Interviewer: The target is a Streptococcus ribonuclease, and the site is a largely hydrophobic surface of helices beside a strand.

Target: MGDSKTLTDLKIRQIAPILKEKIQHQALLLSPSKYNEVIGDRYNAVSVKVALHNQAIYLLLQKGIQPEKIVIDAFTSAKNYDKYLAQEANRFSNPISLEEKAEGKYLAVAVSSIIARDLFLENLENLGRELGYQLPSGAGTASDKVASQILQAYGMQGLNFCAKLHFKNTEKAKKRLER

Starting minibinder: MTDEEYEELARAFLEERKKGKSAKELFIDVLSEFLDRSDPNSISYEDLYRFLLYLLRASGEEGSVLVAN

Computed backbone of the complex, before any changes:
């Protein structure tokens, strides 16, 4: 029996291909290995999100798109967003609106989050296929267990391939191996 | 489907939104139900795209662009 999150993900995987084909969008996916490379050097978890949002919007604007409004589902304060944006080379003058629960308020933001979730799930499937494991999409005991199995089978190189290493599930995987 | 039929569906969507349903949750439910009930041969991706366009217009979001990351 699937829980409500699993059923929602199934619906997302069903509808997202249609949305991706028909709706103009810009998607940027940062692989776990690339994420692990840049975290702690130039970026932290928040500033990476700022960089990715900024770059995706920049690329859409470069295509000549003239949006009436740019809304981002808030993951940090506007002041903090502007602070982290200072290190990014690609800039634009259009104002942005950081709004909480924006995916519940704007259909366009909801569609964007559906496409983003589909791309995340697709990438997780591909990474799992490469390692011979079915990678869970959420945190919890099942995710920690699979991470421990990957660590035991492939070492840290395997975790670096398929997981963001600064999160707690990496530490839980190490503890499971130690017993 | 005619433009009038898409307008009726968009109005029904907005009525559910007025009841407090999240745009994301409602959209997922409505579209997945629409796909589950549809004969693949009788409904095209173009029909679904036109439905989305009418929803965006009815929500006051026409001209929106999408970012996914």

What is the evidence?

Designer: All structures and binding effects here are predicted, and none is measured.

Interviewer: Substitutions always refer to the binder. What does V65→F do, where a loop valine touches target L60, I65 and P67?

Designer: The modelled interface is essentially unchanged. Phenylalanine keeps target I65 and P67 but loses L60, so its bulk seems to buy nothing. The start remains the baseline, which only an improvement replaces.

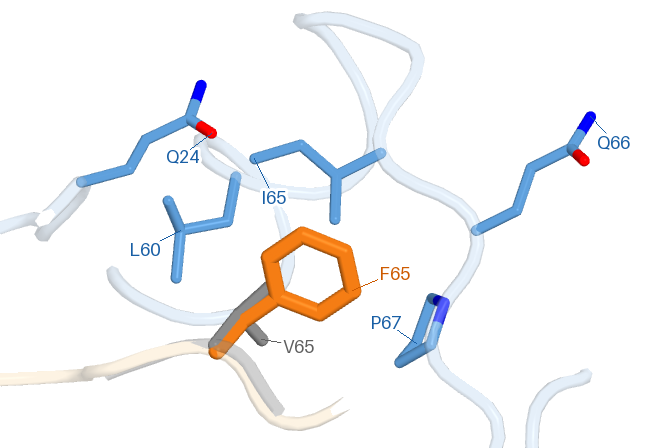
V65→F near target L60, I65 and P67, with the old side chain gray, the new orange and target residues blue. Only one of the repeated predictions is pictured each time, with dashes for its possible hydrogen bonds; some don't hold up in repeat predictions, and the text doesn't count them.

Interviewer: And I28→P/Y45→W/L56→S? On the target, isoleucine meets K11, I12 and I114, tyrosine I18, E21 and K22, and leucine L107 and A108.

Designer: The modelled interface deteriorates sharply, with no reliable placement. Proline may disrupt the second helix, but the substitutions cannot be judged separately.

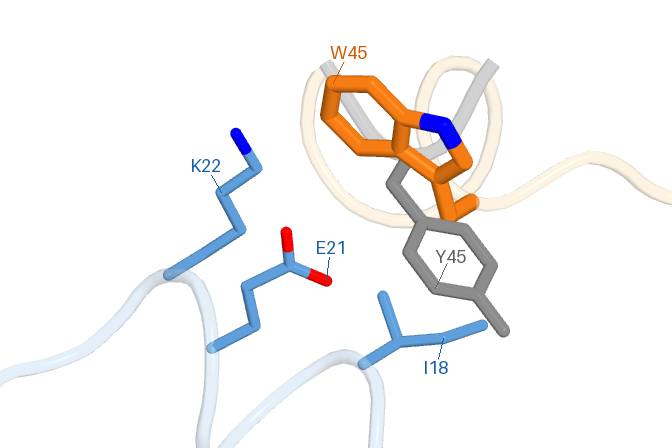
Y45→W beside target I18, E21 and K22.

Interviewer: What about L66→M? This strand leucine touches target I23, H25, A108, V111 and S112, and pairs backbones with Q26.

Designer: The modelled interface holds about level. Methionine moves toward target V71, Y106 and V109, and its neighbors pair with target E68 and K69, suggesting a different but comparable arrangement.

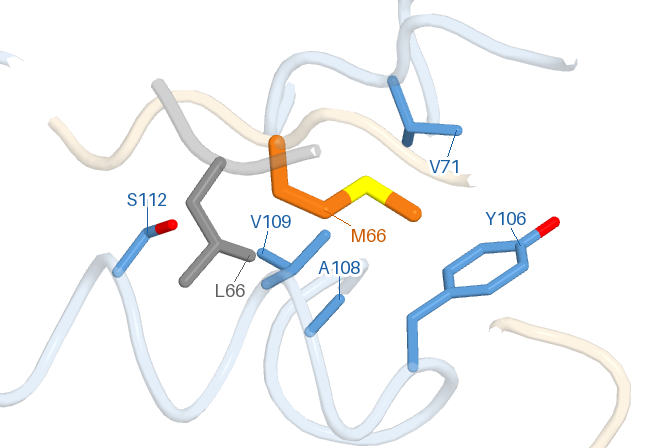
L66→M near target V71, Y106 and V109, with the old binder overlaid on the new pose.

Interviewer: L55→R replaces a third-helix leucine resting on target L107. What follows?

Designer: A deterioration of the modelled interface, and an uncertain pose. A charge probably suits this hydrophobic contact poorly.

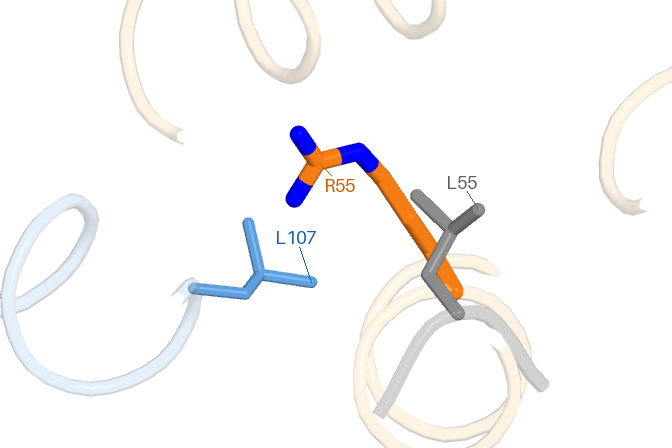
L55→R by target L107, overlaid on the earlier pose.

Interviewer: And Y45→A, removing the third-helix ring that lies against target I18, E21 and K22?

Designer: The modelled interface improves, making this the baseline. Alanine only grazes those residues, while binder R17 and L66 gain hydrogen bonds to the backbones of target K105 and Q24. Less bulk may let the binder settle better.

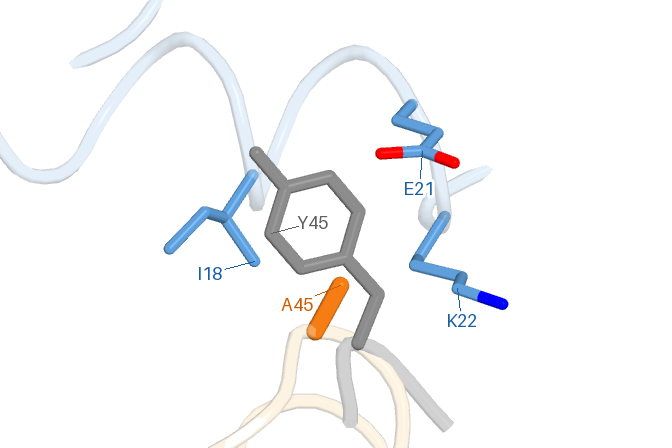
Y45→A beside target I18, E21 and K22.

Interviewer: How does E62→P fare, at a loop position without lasting target contact?

Designer: It makes the modelled interface deteriorate. Proline reaches target E68 and K69, but binder V65 loses target I65, and binder L66 loses target Q24 and H25. A stiffer loop may displace the strand.

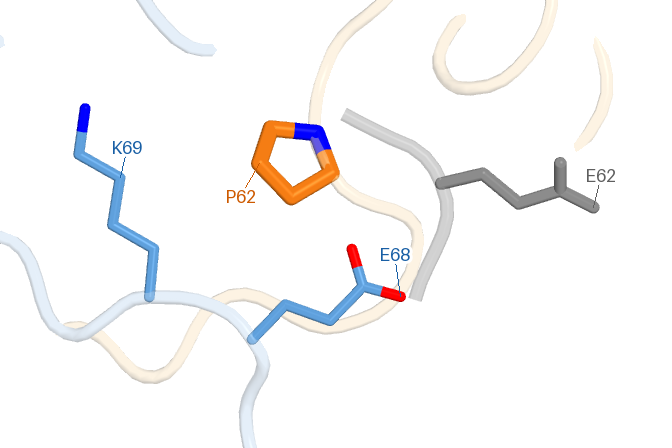
E62→P near target E68 and K69, with the old binder overlaid on the new pose.

Interviewer: Next is F27→M/L31→Y/E46→V. On the target, phenylalanine contacts L19, L107, V111 and I114, leucine touches I15, and glutamate forms a salt bridge with K22.

Designer: The modelled interface deteriorates severely, leaving no trustworthy pose. Reshaped hydrophobic packing and the missing charge could both contribute.

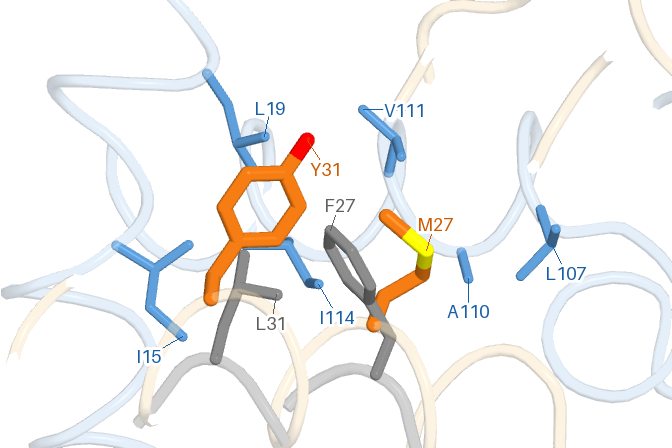
F27→M/L31→Y among target I15, L19, L107 and I114.

Interviewer: What of Y49→L, where the third-helix tyrosine leans on target K22 and I23?

Designer: Here the modelled interface deteriorates. Leucine retains only target K22, whose salt bridge with binder E46 disappears. The ring's reach probably supports both interactions.

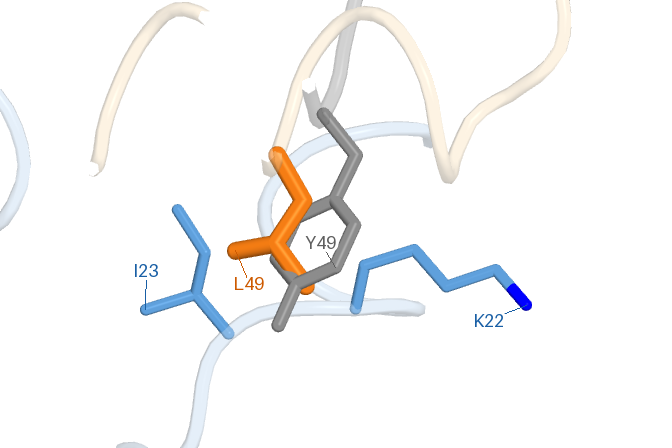
Y49→L beside target K22 and I23.

Interviewer: And L66→R? The baseline leucine sits among target I23, H25, V111 and S112.

Designer: The modelled interface deteriorates. Arginine keeps target I23 and S112, but binder A68 loses its backbone pairing with target Q26. Charge in this mostly nonpolar pocket likely unsettles the strand.

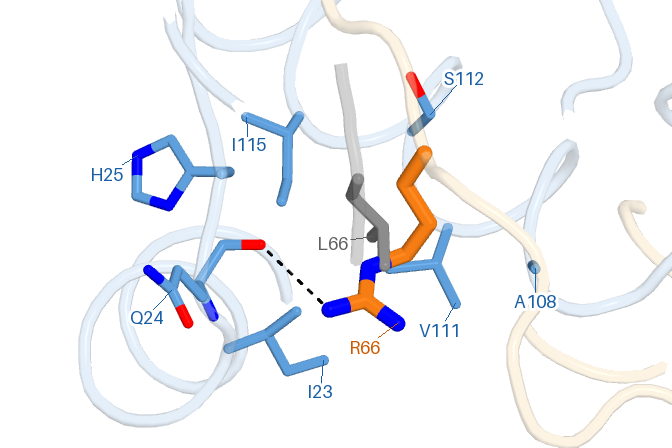
L66→R among target I23, H25, V111 and S112.

Interviewer: A45→W replaces the alanine that skims target I18, E21 and K22. The result?

Designer: The modelled interface deteriorates, although tryptophan lies against target I18 and K22. Since alanine also outperforms tyrosine, this spot seems to prefer a small residue.

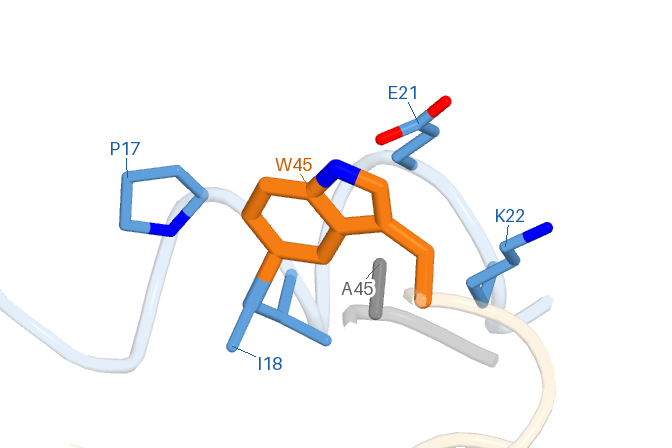
A45→W beside target I18, E21 and K22.

Interviewer: What happens with E61→R? This loop glutamate touches target Y106 and L107 and hydrogen-bonds to the backbone of L107 and A108.

Designer: A steep deterioration of the modelled interface, without a dependable pose. Glutamate probably accepts hydrogen bonds from amides at the start of a target helix, which arginine's side chain cannot do.

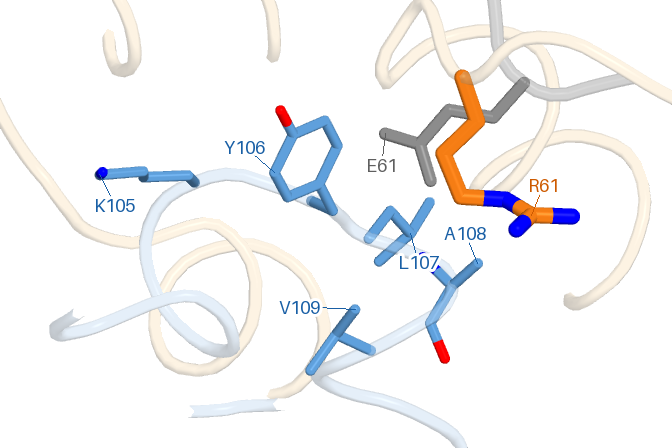
E61→R near target Y106, L107 and A108, overlaid on the earlier pose.

Interviewer: And K24→E? This second-helix lysine forms a salt bridge with target E103, hydrogen-bonds to S113 and touches A110.

Designer: The modelled interface deteriorates greatly, and placement becomes uncertain. Reversing the charge likely turns attraction to target E103 into repulsion.

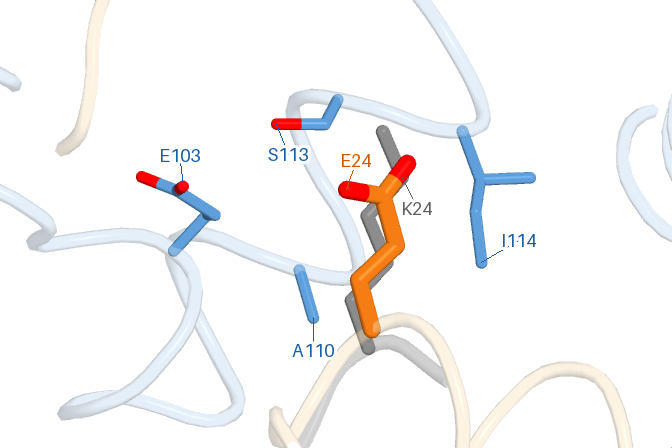
K24→E near target E103, A110 and S113.

Interviewer: Consider S22→Q/A23→V/Y49→D. On the target, serine brushes E103 and G104, alanine pairs backbones with G104, and tyrosine covers K22 and I23.

Designer: In this round the modelled interface deteriorates. Glutamine touches target G104 and valine adds K105 and L107, but aspartate scarcely reaches K22, and binder E46 loses its salt bridge. That echoes Y49→L, though no single cause is isolated.

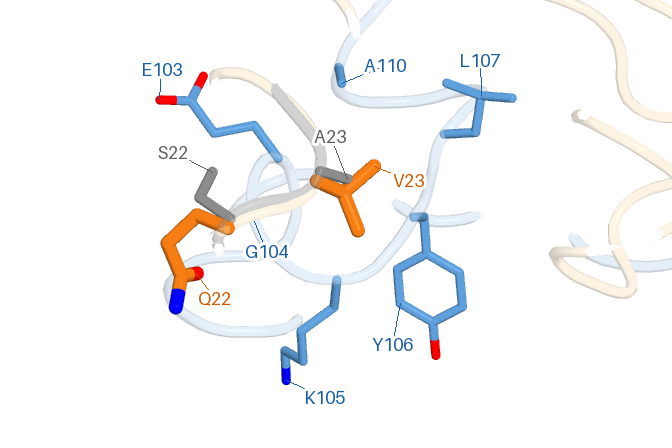
S22→Q/A23→V near target G104, K105 and L107.

Interviewer: What about V30→I/L31→A/V65→F? Binder V30 has no persistent contact, L31 touches target I15, and binder V65 meets target Q24, L60 and I65.

Designer: Together they improve the modelled interface and become the baseline. Isoleucine stays off the target, alanine still touches target I15, and phenylalanine adds I57, P67 and I70. Binder I28 also reaches target I15, perhaps because alanine leaves room, but this round cannot assign credit.

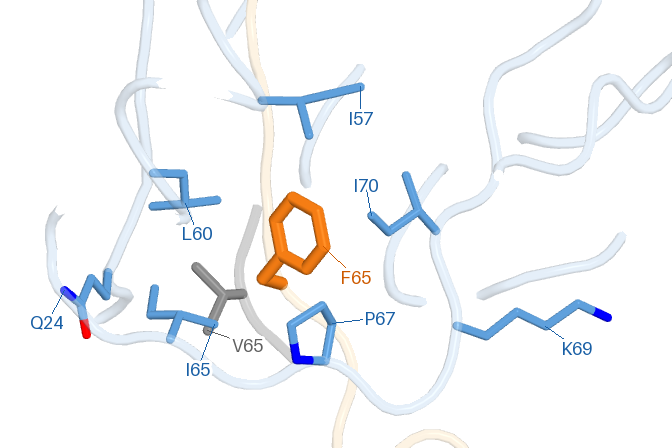
V65→F among target I57, L60, I65, P67 and I70.

Interviewer: And A23→L/D29→S/L66→N? On the target, alanine meets G104, aspartate forms a salt bridge with K11, and leucine contacts I23, H25, A108 and V111.

Designer: The modelled interface deteriorates markedly. The new leucine adds target Y106 and L107, but the salt bridge goes, and asparagine keeps only target I23 and V111. Either loss might matter, as might crowding at binder position 23.

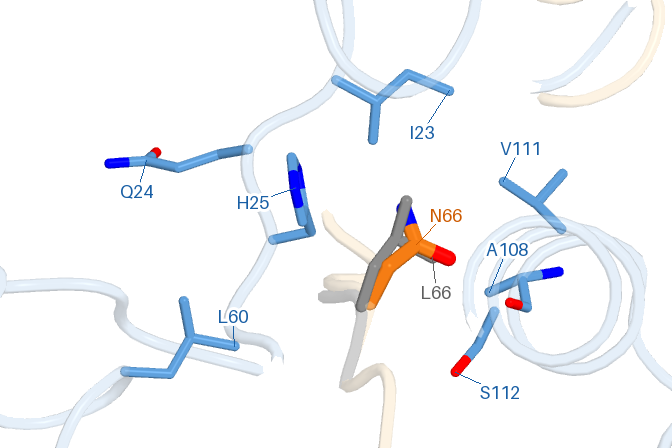
L66→N among target I23, H25, A108 and V111.

Interviewer: F13→H changes a first-helix residue that hardly reaches target L107. Does it matter?

Designer: Yes, the modelled interface deteriorates. Histidine makes no stable contact, and binder R17 loses its hydrogen bond to target G104. The effect may be indirect, through the binder's own packing.

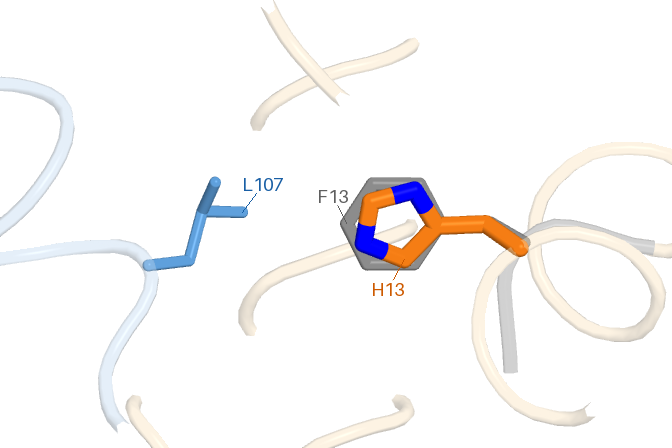
F13→H near target L107.

Interviewer: And F65→V, where the ring now touches target I57, L60, I65, P67 and I70?

Designer: The modelled interface improves, giving a new baseline. Valine meets target Q24, L60 and I65, and binder L66 regains backbone pairing with target Q24, perhaps seating the strand better. The earlier gain therefore seems to come from V30→I/L31→A.

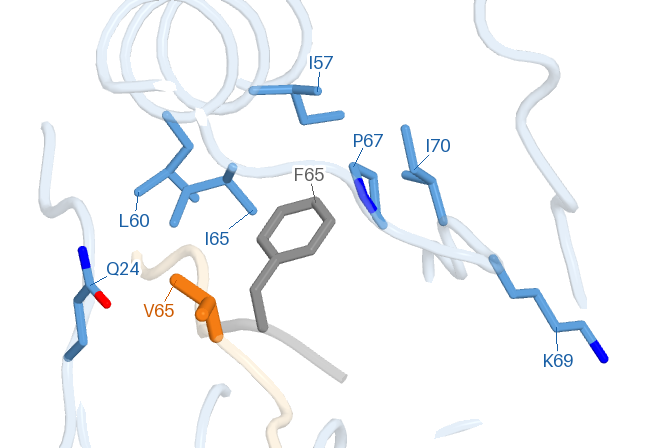
F65→V among target Q24, L60 and I65.

Interviewer: What does L66→W do? Leucine contacts target I23, H25, A108, V111 and S112, pairing backbones with Q24 and Q26.

Designer: The modelled interface deteriorates. Tryptophan touches only target A108 and V109, the pairing disappears, and binder V65 loses its contacts. The ring is probably too large for the pocket.

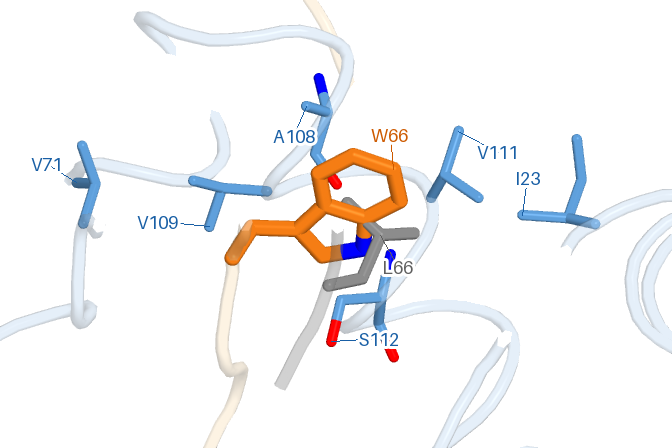
L66→W near target A108 and V109, with the old binder overlaid on the new pose.

Interviewer: Which design is best overall?

Designer: The one carrying V30→I/L31→A/Y45→A, whose modelled interface improves greatly on the start: MTDEEYEELARAFLEERKKGKSAKELFIDIASEFLDRSDPNSISAEDLYRFLLYLLRASGEEGSVLVAN

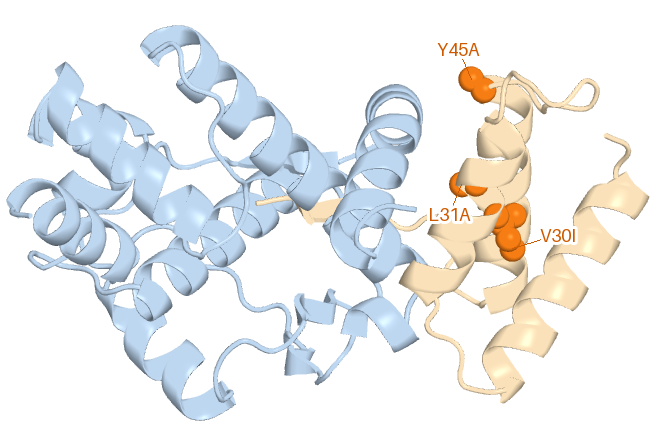
The final complex, with the target pale blue, the binder pale orange and V30→I/L31→A/Y45→A as orange spheres.

Interviewer: So what does this target want from a binder?

Designer: The predictions favor a hydrophobic helical face: binder F27 and I28 against target I114 and its surroundings, L35 and L48 on target I18, and binder L52, L55 and L56 around target L107. They favor tyrosine at binder position 49 and alanine at 45, with alanine at 31 supported only alongside isoleucine at 30.

Around that face, they favor binder K24 opposite target E103 and binder E61 at the backbone of target L107 and A108. Binder D29 and E46 pair with target lysines, though neither is tested alone. The binder's strand pairs with target Q24, Q26 and L28, and is best served by valine just before it at 65 and leucine at 66, where methionine is comparable.

The predictions disfavor positive charge at binder positions 55 and 61, negative charge at 24, histidine at 13, proline at 62, large rings at 45, and arginine or tryptophan at 66.